Reshaping a nanobody against a DUF2283 protein

The target is a DUF2283 domain-containing protein, or possibly one domain of it. The site combines a helical surface with neighboring strands and loops.

Target sequence: MNSVRITYDSEGDTLYISFGQPRGGTGYQISDQILLRLEPAGCVPVGLTIFNFLHHINSGQGIELDDVDDDLATALASKPVSQFLRVRKHNGKLAAYLREPSLREAVST

Starting nanobody: QVQLVESGGGLVQPGRSLRLSCAASGYDDDFFYMAWYRQAPGKQRELVASIVDWAIKNYADSVKGRFTISRDNGKNTVYLQMNSLKPEDTAVYYCNVDVDEYWGQGTQVTVSS

Here is the predicted structure of the unmutated complex.
């Protein structure tokens, strides 16, 4: 059973998403705006942090990703992460798009 | 509008092969994620094979060693080569792009004596 917990820090405009039970993980800053946390030995996501959240979701612009290796790519294509990020490839570069309806509702309540 | 069109399904005997194709139109971008799913009558749709960032391939245990996912160079077309087909592979096969976002209408594969 996969639970998702979402916490929004309005002072910092930062969205925190946790996948499943709280557990340790390694954080990978795949852009200035996105931190993806994985279990230490694999590609299983445990958390996602989105900085400047309202700014980026209101713009609707793609967030260019950096330093995405095979484990990070696998995690980005996983069911938990893909519910919140849609990834496309433009001219050889990866970009993430925030999936608006679910995320915008999370901060409005 | 994005459209996905599957082809290559049919009726074949056990032990034979089929090659499925999924052609995407209405997009200018490269897809990050492409996959094949299947659904047998009365069962839930299940992942068969996926390809991420044009190289990372994953397969359901039931098809490993028999099925191969690939894509055309420079085209938004994904293939599923299905070898050593078994009656248990009978299902409608669906193409998926952008994890659960775009789906084809499906192509029937029937493996029967």
């Amino acid at each position: 059973m996969n639970s998702v917990r979402i916490t929004y820090d309005s002072e910092g405009d930062t969205l925190y998403i946790s996948f499943g039970q709280p557990r340790g993980g390694t954080g990978y800053q795949i852009s200035d705006q996105i931190l993806l946390r994985l279990e230490p030995a694999g590609c299983v996501p445990v958390g996602l942090t989105i900085f400047n959240f309202l700014h980026h979701i209101n713009s609707g612009q793609g967030i260019e990703l950096d330093d995405v290796d095979d484990d990070l790519a696998t995690a980005l294509a996983s069911k938990p992460v893909s519910q919140f990020l849609r990834v496309r490839k433009h001219n050889g570069k990866l970009a993430a798009y925030l999936r608006e309806p679910s995320l915008r509702e999370a901060v409005s309540t | 509008q994005v459209q996905l069109v599957e082809s290559g399904g049919g009726l074949v005997q056990p032990g034979r092969s089929l090659r499925l194709s999924c052609a995407a139109s209405g997009y200018d971008d490269d897809f990050f994620y492409m996959a094949w799913y299947r659904q047998a009558p009365g069962k839930q749709r299940e992942l068969v094979a996926s390809i991420v960032d044009w190289a990372i391939k994953n397969y359901a245990d039931s098809v490993k060693g028999r099925f191969t996912i690939s894509r055309d160079n420079g085209k938004n077309t994904v293939y599923l080569q299905m070898n050593s087909l078994k009656p248990e592979d009978t299902a409608v096969y669906y193409c998926n792009v952008d994890v659960d976002e775009y789906w084809g209408q499906g192509t029937q594969v029937t493996v029967s004596s």

Numbering runs sequentially along each chain, not by an antibody scheme. All structures and binding effects here come from computation rather than experiment. Each variant makes its swaps in the incumbent, the best nanobody so far, and is compared with it.

Problem: Does swapping Asp30 to Gln and Phe32 to Leu, both in CDR1, enhance predicted affinity?

Solution: No, it is comparable, and the incumbent stays. Gln30 keeps the backbone hydrogen bond to target Lys89, which needs no particular side chain. Phe32 rests on target Ala73, Leu76, Ala77, Val87 and Leu94. The smaller Leu loses Ala73 and Leu94 but is still hydrophobic, which may suffice.

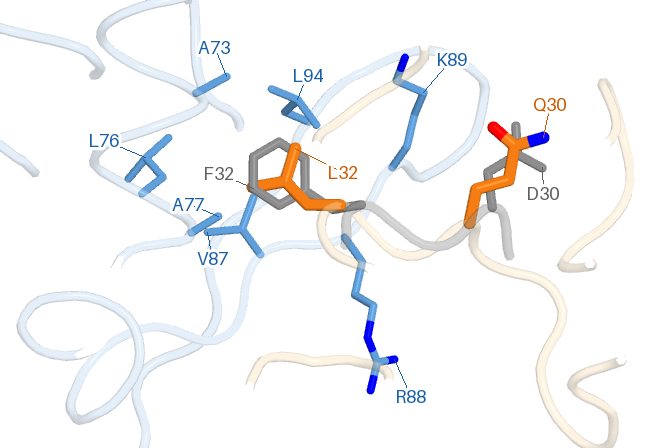
Phe32 to Leu and Asp30 to Gln near target Val87 and Lys89, with old side chains gray, new ones orange and target residues blue. These views use one predicted model apiece and draw its polar contacts as dashes; the text counts only contacts that most of the models share.

Problem: Is Tyr27 to Ile, in CDR1, beneficial, detrimental or neutral?

Solution: Beneficial in the prediction, so Ile27 is kept. Tyr both hydrogen-bonds to target Arg88 and lies against it, whereas Ile only lies against it. That bond appears dispensable, though the contacts do not explain the gain.

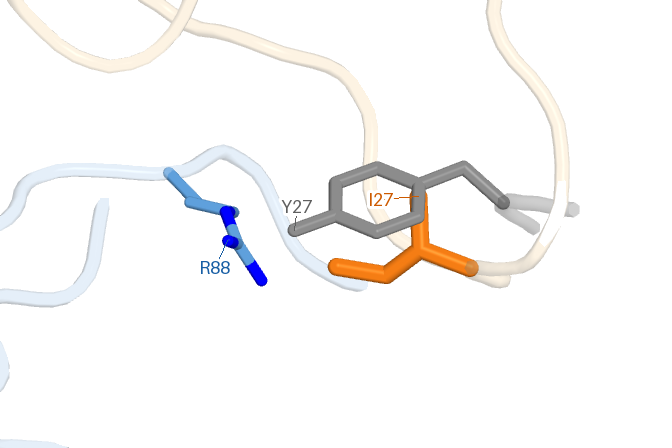
Tyr27 to Ile beside target Arg88.

Problem: True or false: Phe31 to Glu with Phe32 to Gln would outperform the incumbent.

Solution: False, it is predicted to underperform badly and is dropped. Phe31 had touched target Arg88, and Phe32 the hydrophobic patch. With both rings replaced by polar groups, no reliable binding position emerges. Lost nonpolar contact is a plausible cause.

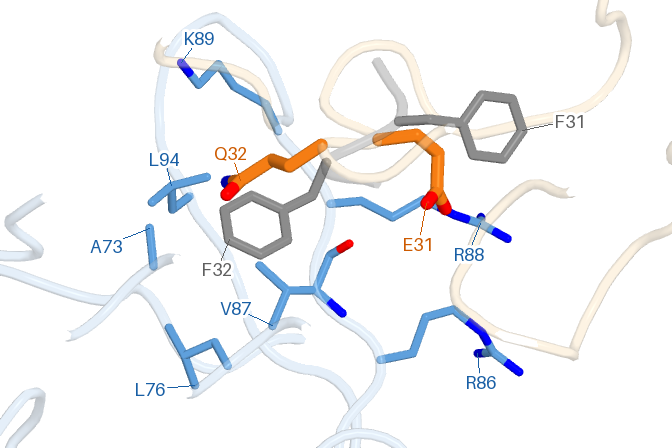
Phe32 to Gln and Phe31 to Glu, overlaid on the earlier pose near target Leu76, Val87 and Arg88.

Problem: Is Val52 to Ile, in CDR2, likely to hurt the interaction?

Solution: No, the modelled interaction stays about the same, and Val remains. Both side chains touch Ala73 and Ala77 on the target's helix, so the extra carbon finds no new partner.

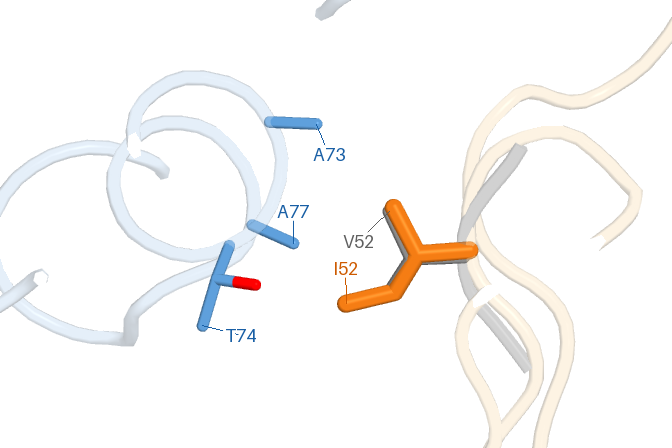
Val52 to Ile facing target Ala73 and Ala77.

Problem: Would Asp30 to Asn with Phe32 to Tyr give a stronger or weaker binder?

Solution: Weaker, by prediction, so neither is kept. Asn30 preserves the backbone bond. Tyr32 hydrogen-bonds to the backbone of target Ala73 but loses Leu76 and Ala77, while binder Val52 loses Ala73. The hydroxyl may disturb the nonpolar fit, although its effect is not isolated.

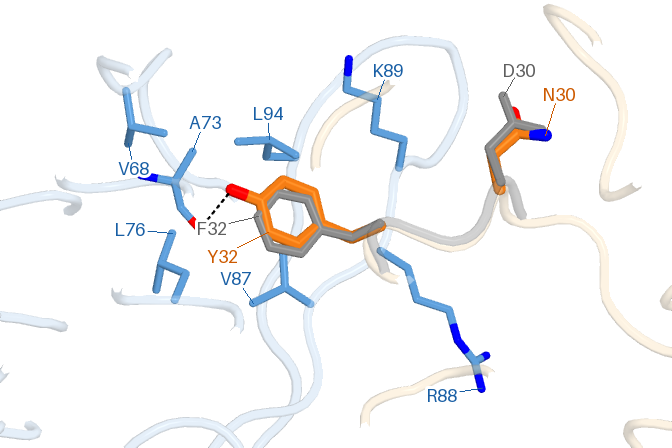
Phe32 to Tyr and Asp30 to Asn near target Ala73, Leu76 and Lys89.

Problem: Do Asp30 to Leu and, in CDR3, Glu101 to Asp make the binder stickier?

Solution: Yes, it is computed to be stickier, and both carry forward. Leu30 retains the backbone bond. The shorter Asp101 keeps salt bridges to target Arg86 and Arg99 while giving up packing on the latter. These contacts neither explain the gain nor single out either swap.

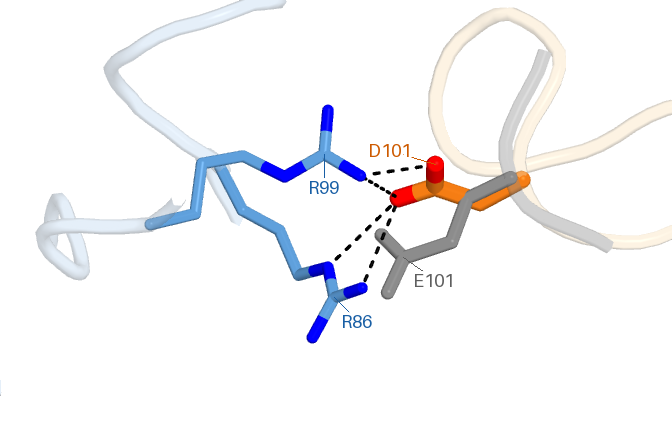
Glu101 to Asp with target Arg86 and Arg99.

Problem: Does Asp98 to Phe, in CDR3, show enhanced predicted affinity?

Solution: No, it is greatly diminished, and Asp stays. Asp98 forms salt bridges with target Arg86 and Arg88, while Phe merely leans on them. A new bridge from binder Asp29 to Arg88 does not compensate, suggesting that these arginines need an acid at position 98.

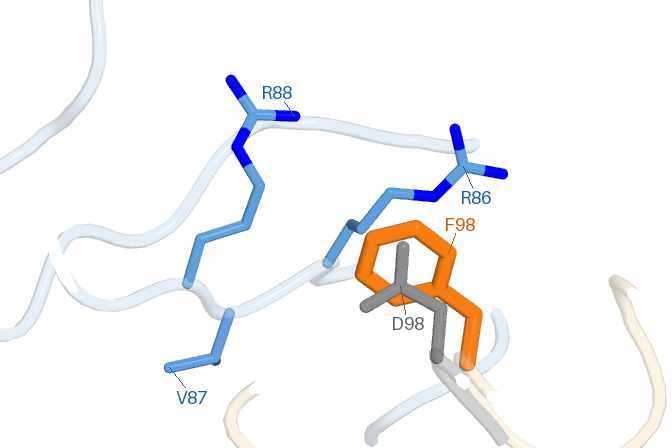
Asp98 to Phe beside target Arg86 and Arg88.

Problem: Which label fits Val52 to Ile with Asp53 to Asn: beneficial, detrimental or neutral?

Solution: Beneficial, as modelled, and this becomes the incumbent. Ile52 keeps the same two alanine partners. Asp53 only grazed target Lys89 and Leu94, whereas Asn53 settles against Ala73; binder Phe32 loses Ala77. Ile52 alone was neutral earlier, which points to Asn53 or the combination. An uncharged residue may suit this nonpolar edge better.

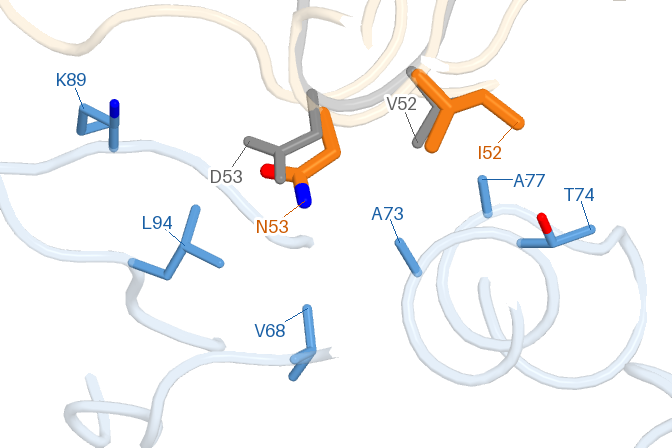
Val52 to Ile and Asp53 to Asn near target Ala73, Ala77 and Lys89.

Problem: True or false: Tyr33 to Pro would outperform the incumbent.

Solution: False, it is predicted to fall far short and is discarded. Tyr33 only brushes target Ala77, yet the variant has no dependable pose. Proline restricts the backbone and removes an amide hydrogen, so it may distort the end of CDR1.

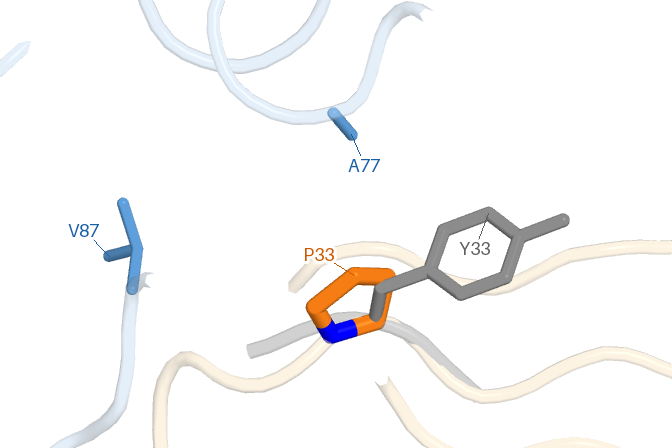
Tyr33 to Pro, overlaid on the earlier pose near target Ala77 and Val87.

Problem: Are Ile27 to Lys and Asp98 to Leu together likely to hurt the interaction?

Solution: Yes, they are expected to hurt it severely, and the incumbent holds. Lys27 replaces packing on target Arg88 with a nearby like charge. Leu98 forfeits both salt bridges, and binder Val99 loses target Ala77 and Ser82. Either swap could contribute.

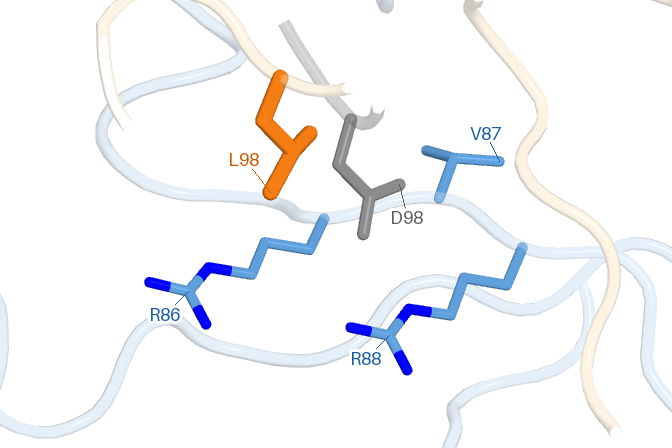
Asp98 to Leu beside target Arg86 and Arg88.

Problem: Would Leu30 to Glu with Phe32 to Glu bind more strongly or more weakly?

Solution: Far more weakly in the prediction, so both are dropped. Leu30 had lain along target Lys89 and Phe32 on the hydrophobic patch, but now no convincing pose is found. Burying a charge on that patch is probably costly, though this pair cannot separate the swaps.

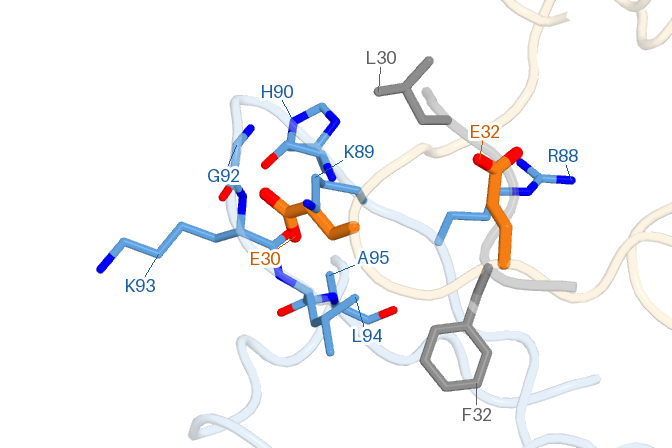
Phe32 to Glu and Leu30 to Glu, overlaid on the earlier pose near target Lys89 and Leu94.

Problem: Do Leu30 to Phe and Asn53 to Gln make the binder stickier?

Solution: No, it is modelled as much less sticky and is set aside. Phe30 keeps the backbone bond but no longer packs against target Lys89, and Gln53 only skims Ala73. Binder Asp29 also loses its hydrogen bond to target Tyr97. Either larger side chain might shift the loops.

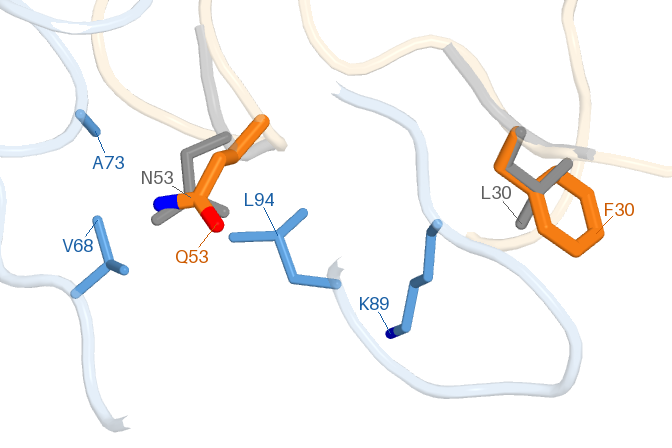
Leu30 to Phe and Asn53 to Gln near target Lys89 and Ala73.

Problem: Does Asp100 to Asn, in CDR3, enhance predicted affinity?

Solution: No, it is comparable, and Asp remains. The salt bridge to target Lys79 disappears, and Asn finds no lasting partner. This bridge apparently contributes little, perhaps because water competes for it.

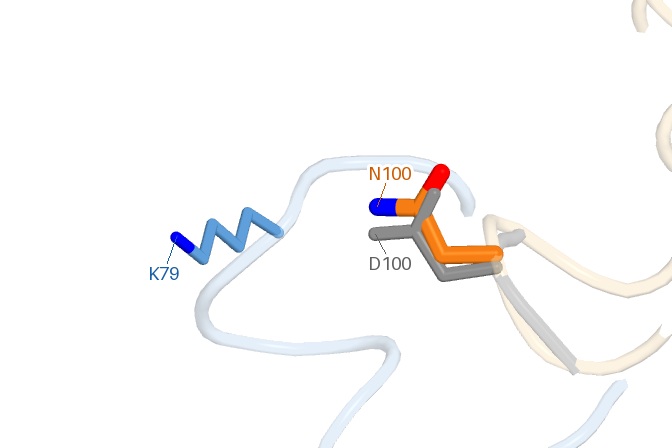
Asp100 to Asn beside target Lys79.

Problem: Is Phe32 to Met with Ile52 to Leu beneficial, detrimental or neutral?

Solution: Detrimental, as computed, so neither is adopted. Met32 keeps target Val87 and Leu94 but loses Ala73 and Leu76, while Leu52 adds Thr74. Binder Asp98 also loses its bridge to target Arg86. Both replacements are hydrophobic, so shape may matter too.

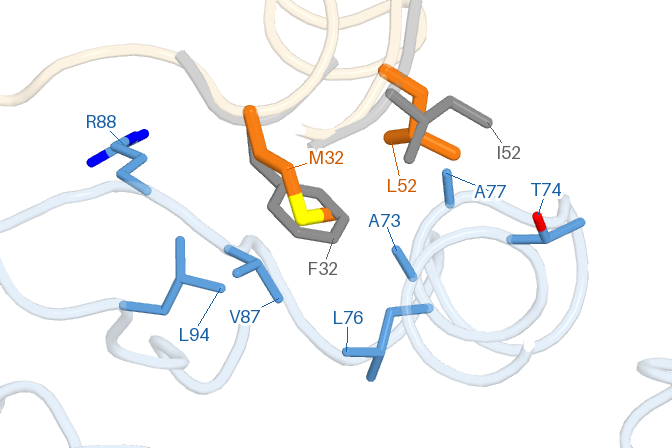
Phe32 to Met and Ile52 to Leu near target Ala73, Leu76 and Val87.

Problem: True or false: Leu30 to Met would outperform the incumbent.

Solution: False, the two are predicted to tie, and Leu stays. Met30 loses side-chain packing on target Lys89 but keeps the backbone bond, which seems to matter more.

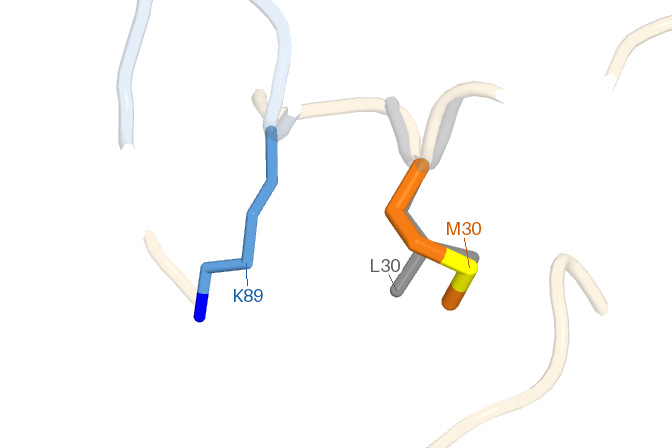
Leu30 to Met beside target Lys89.

Problem: Is Leu30 to Glu, by itself, likely to hurt the interaction?

Solution: No, the computed interaction is about the same, and the incumbent stands. Glu30 keeps both the backbone bond and the packing on target Lys89. This tolerance implicates Glu32 in the earlier double glutamate variant's loss.

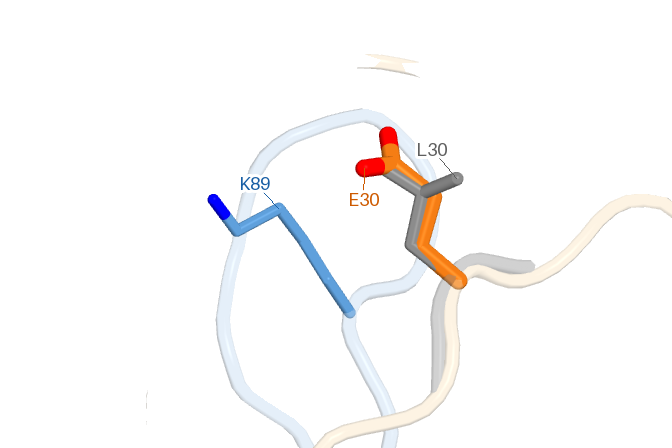
Leu30 to Glu beside target Lys89.

The best design carries Tyr27 to Ile, Asp30 to Leu, Val52 to Ile, Asp53 to Asn and Glu101 to Asp. It is predicted to bind far better than the start, with a confidently modelled interface.

Final nanobody: QVQLVESGGGLVQPGRSLRLSCAASGIDDLFFYMAWYRQAPGKQRELVASIINWAIKNYADSVKGRFTISRDNGKNTVYLQMNSLKPEDTAVYYCNVDVDDYWGQGTQVTVSS

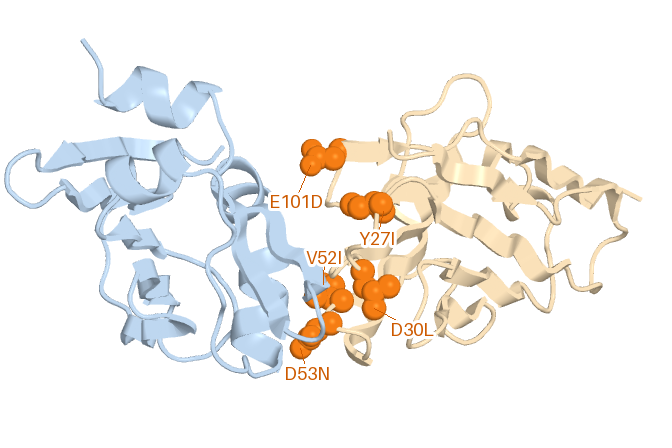
The final complex, target pale blue and binder pale orange, with side chains that differ from the start as orange spheres.

The predictions favor a binder that serves two surfaces. Against the target's hydrophobic patch around Ala73, Leu76, Val87 and Leu94, they favor Phe at binder position 32, with Leu apparently tolerated, supported by Ile52 and a small, neutral Asn53. Against target Arg86, Arg88 and Arg99, they favor Asp98 and Asp101, with nonpolar Ile27 alongside. Binder position 30 pairs with target Lys89 through its backbone and accepts Leu, Met or Glu, while the charge at position 100 looks optional.

The predictions argue against polar or charged residues at binder position 32, proline at 33 and losing the acid at 98. Lys27 and larger side chains at 30 and 53 also warrant caution, though they appear only in paired swaps.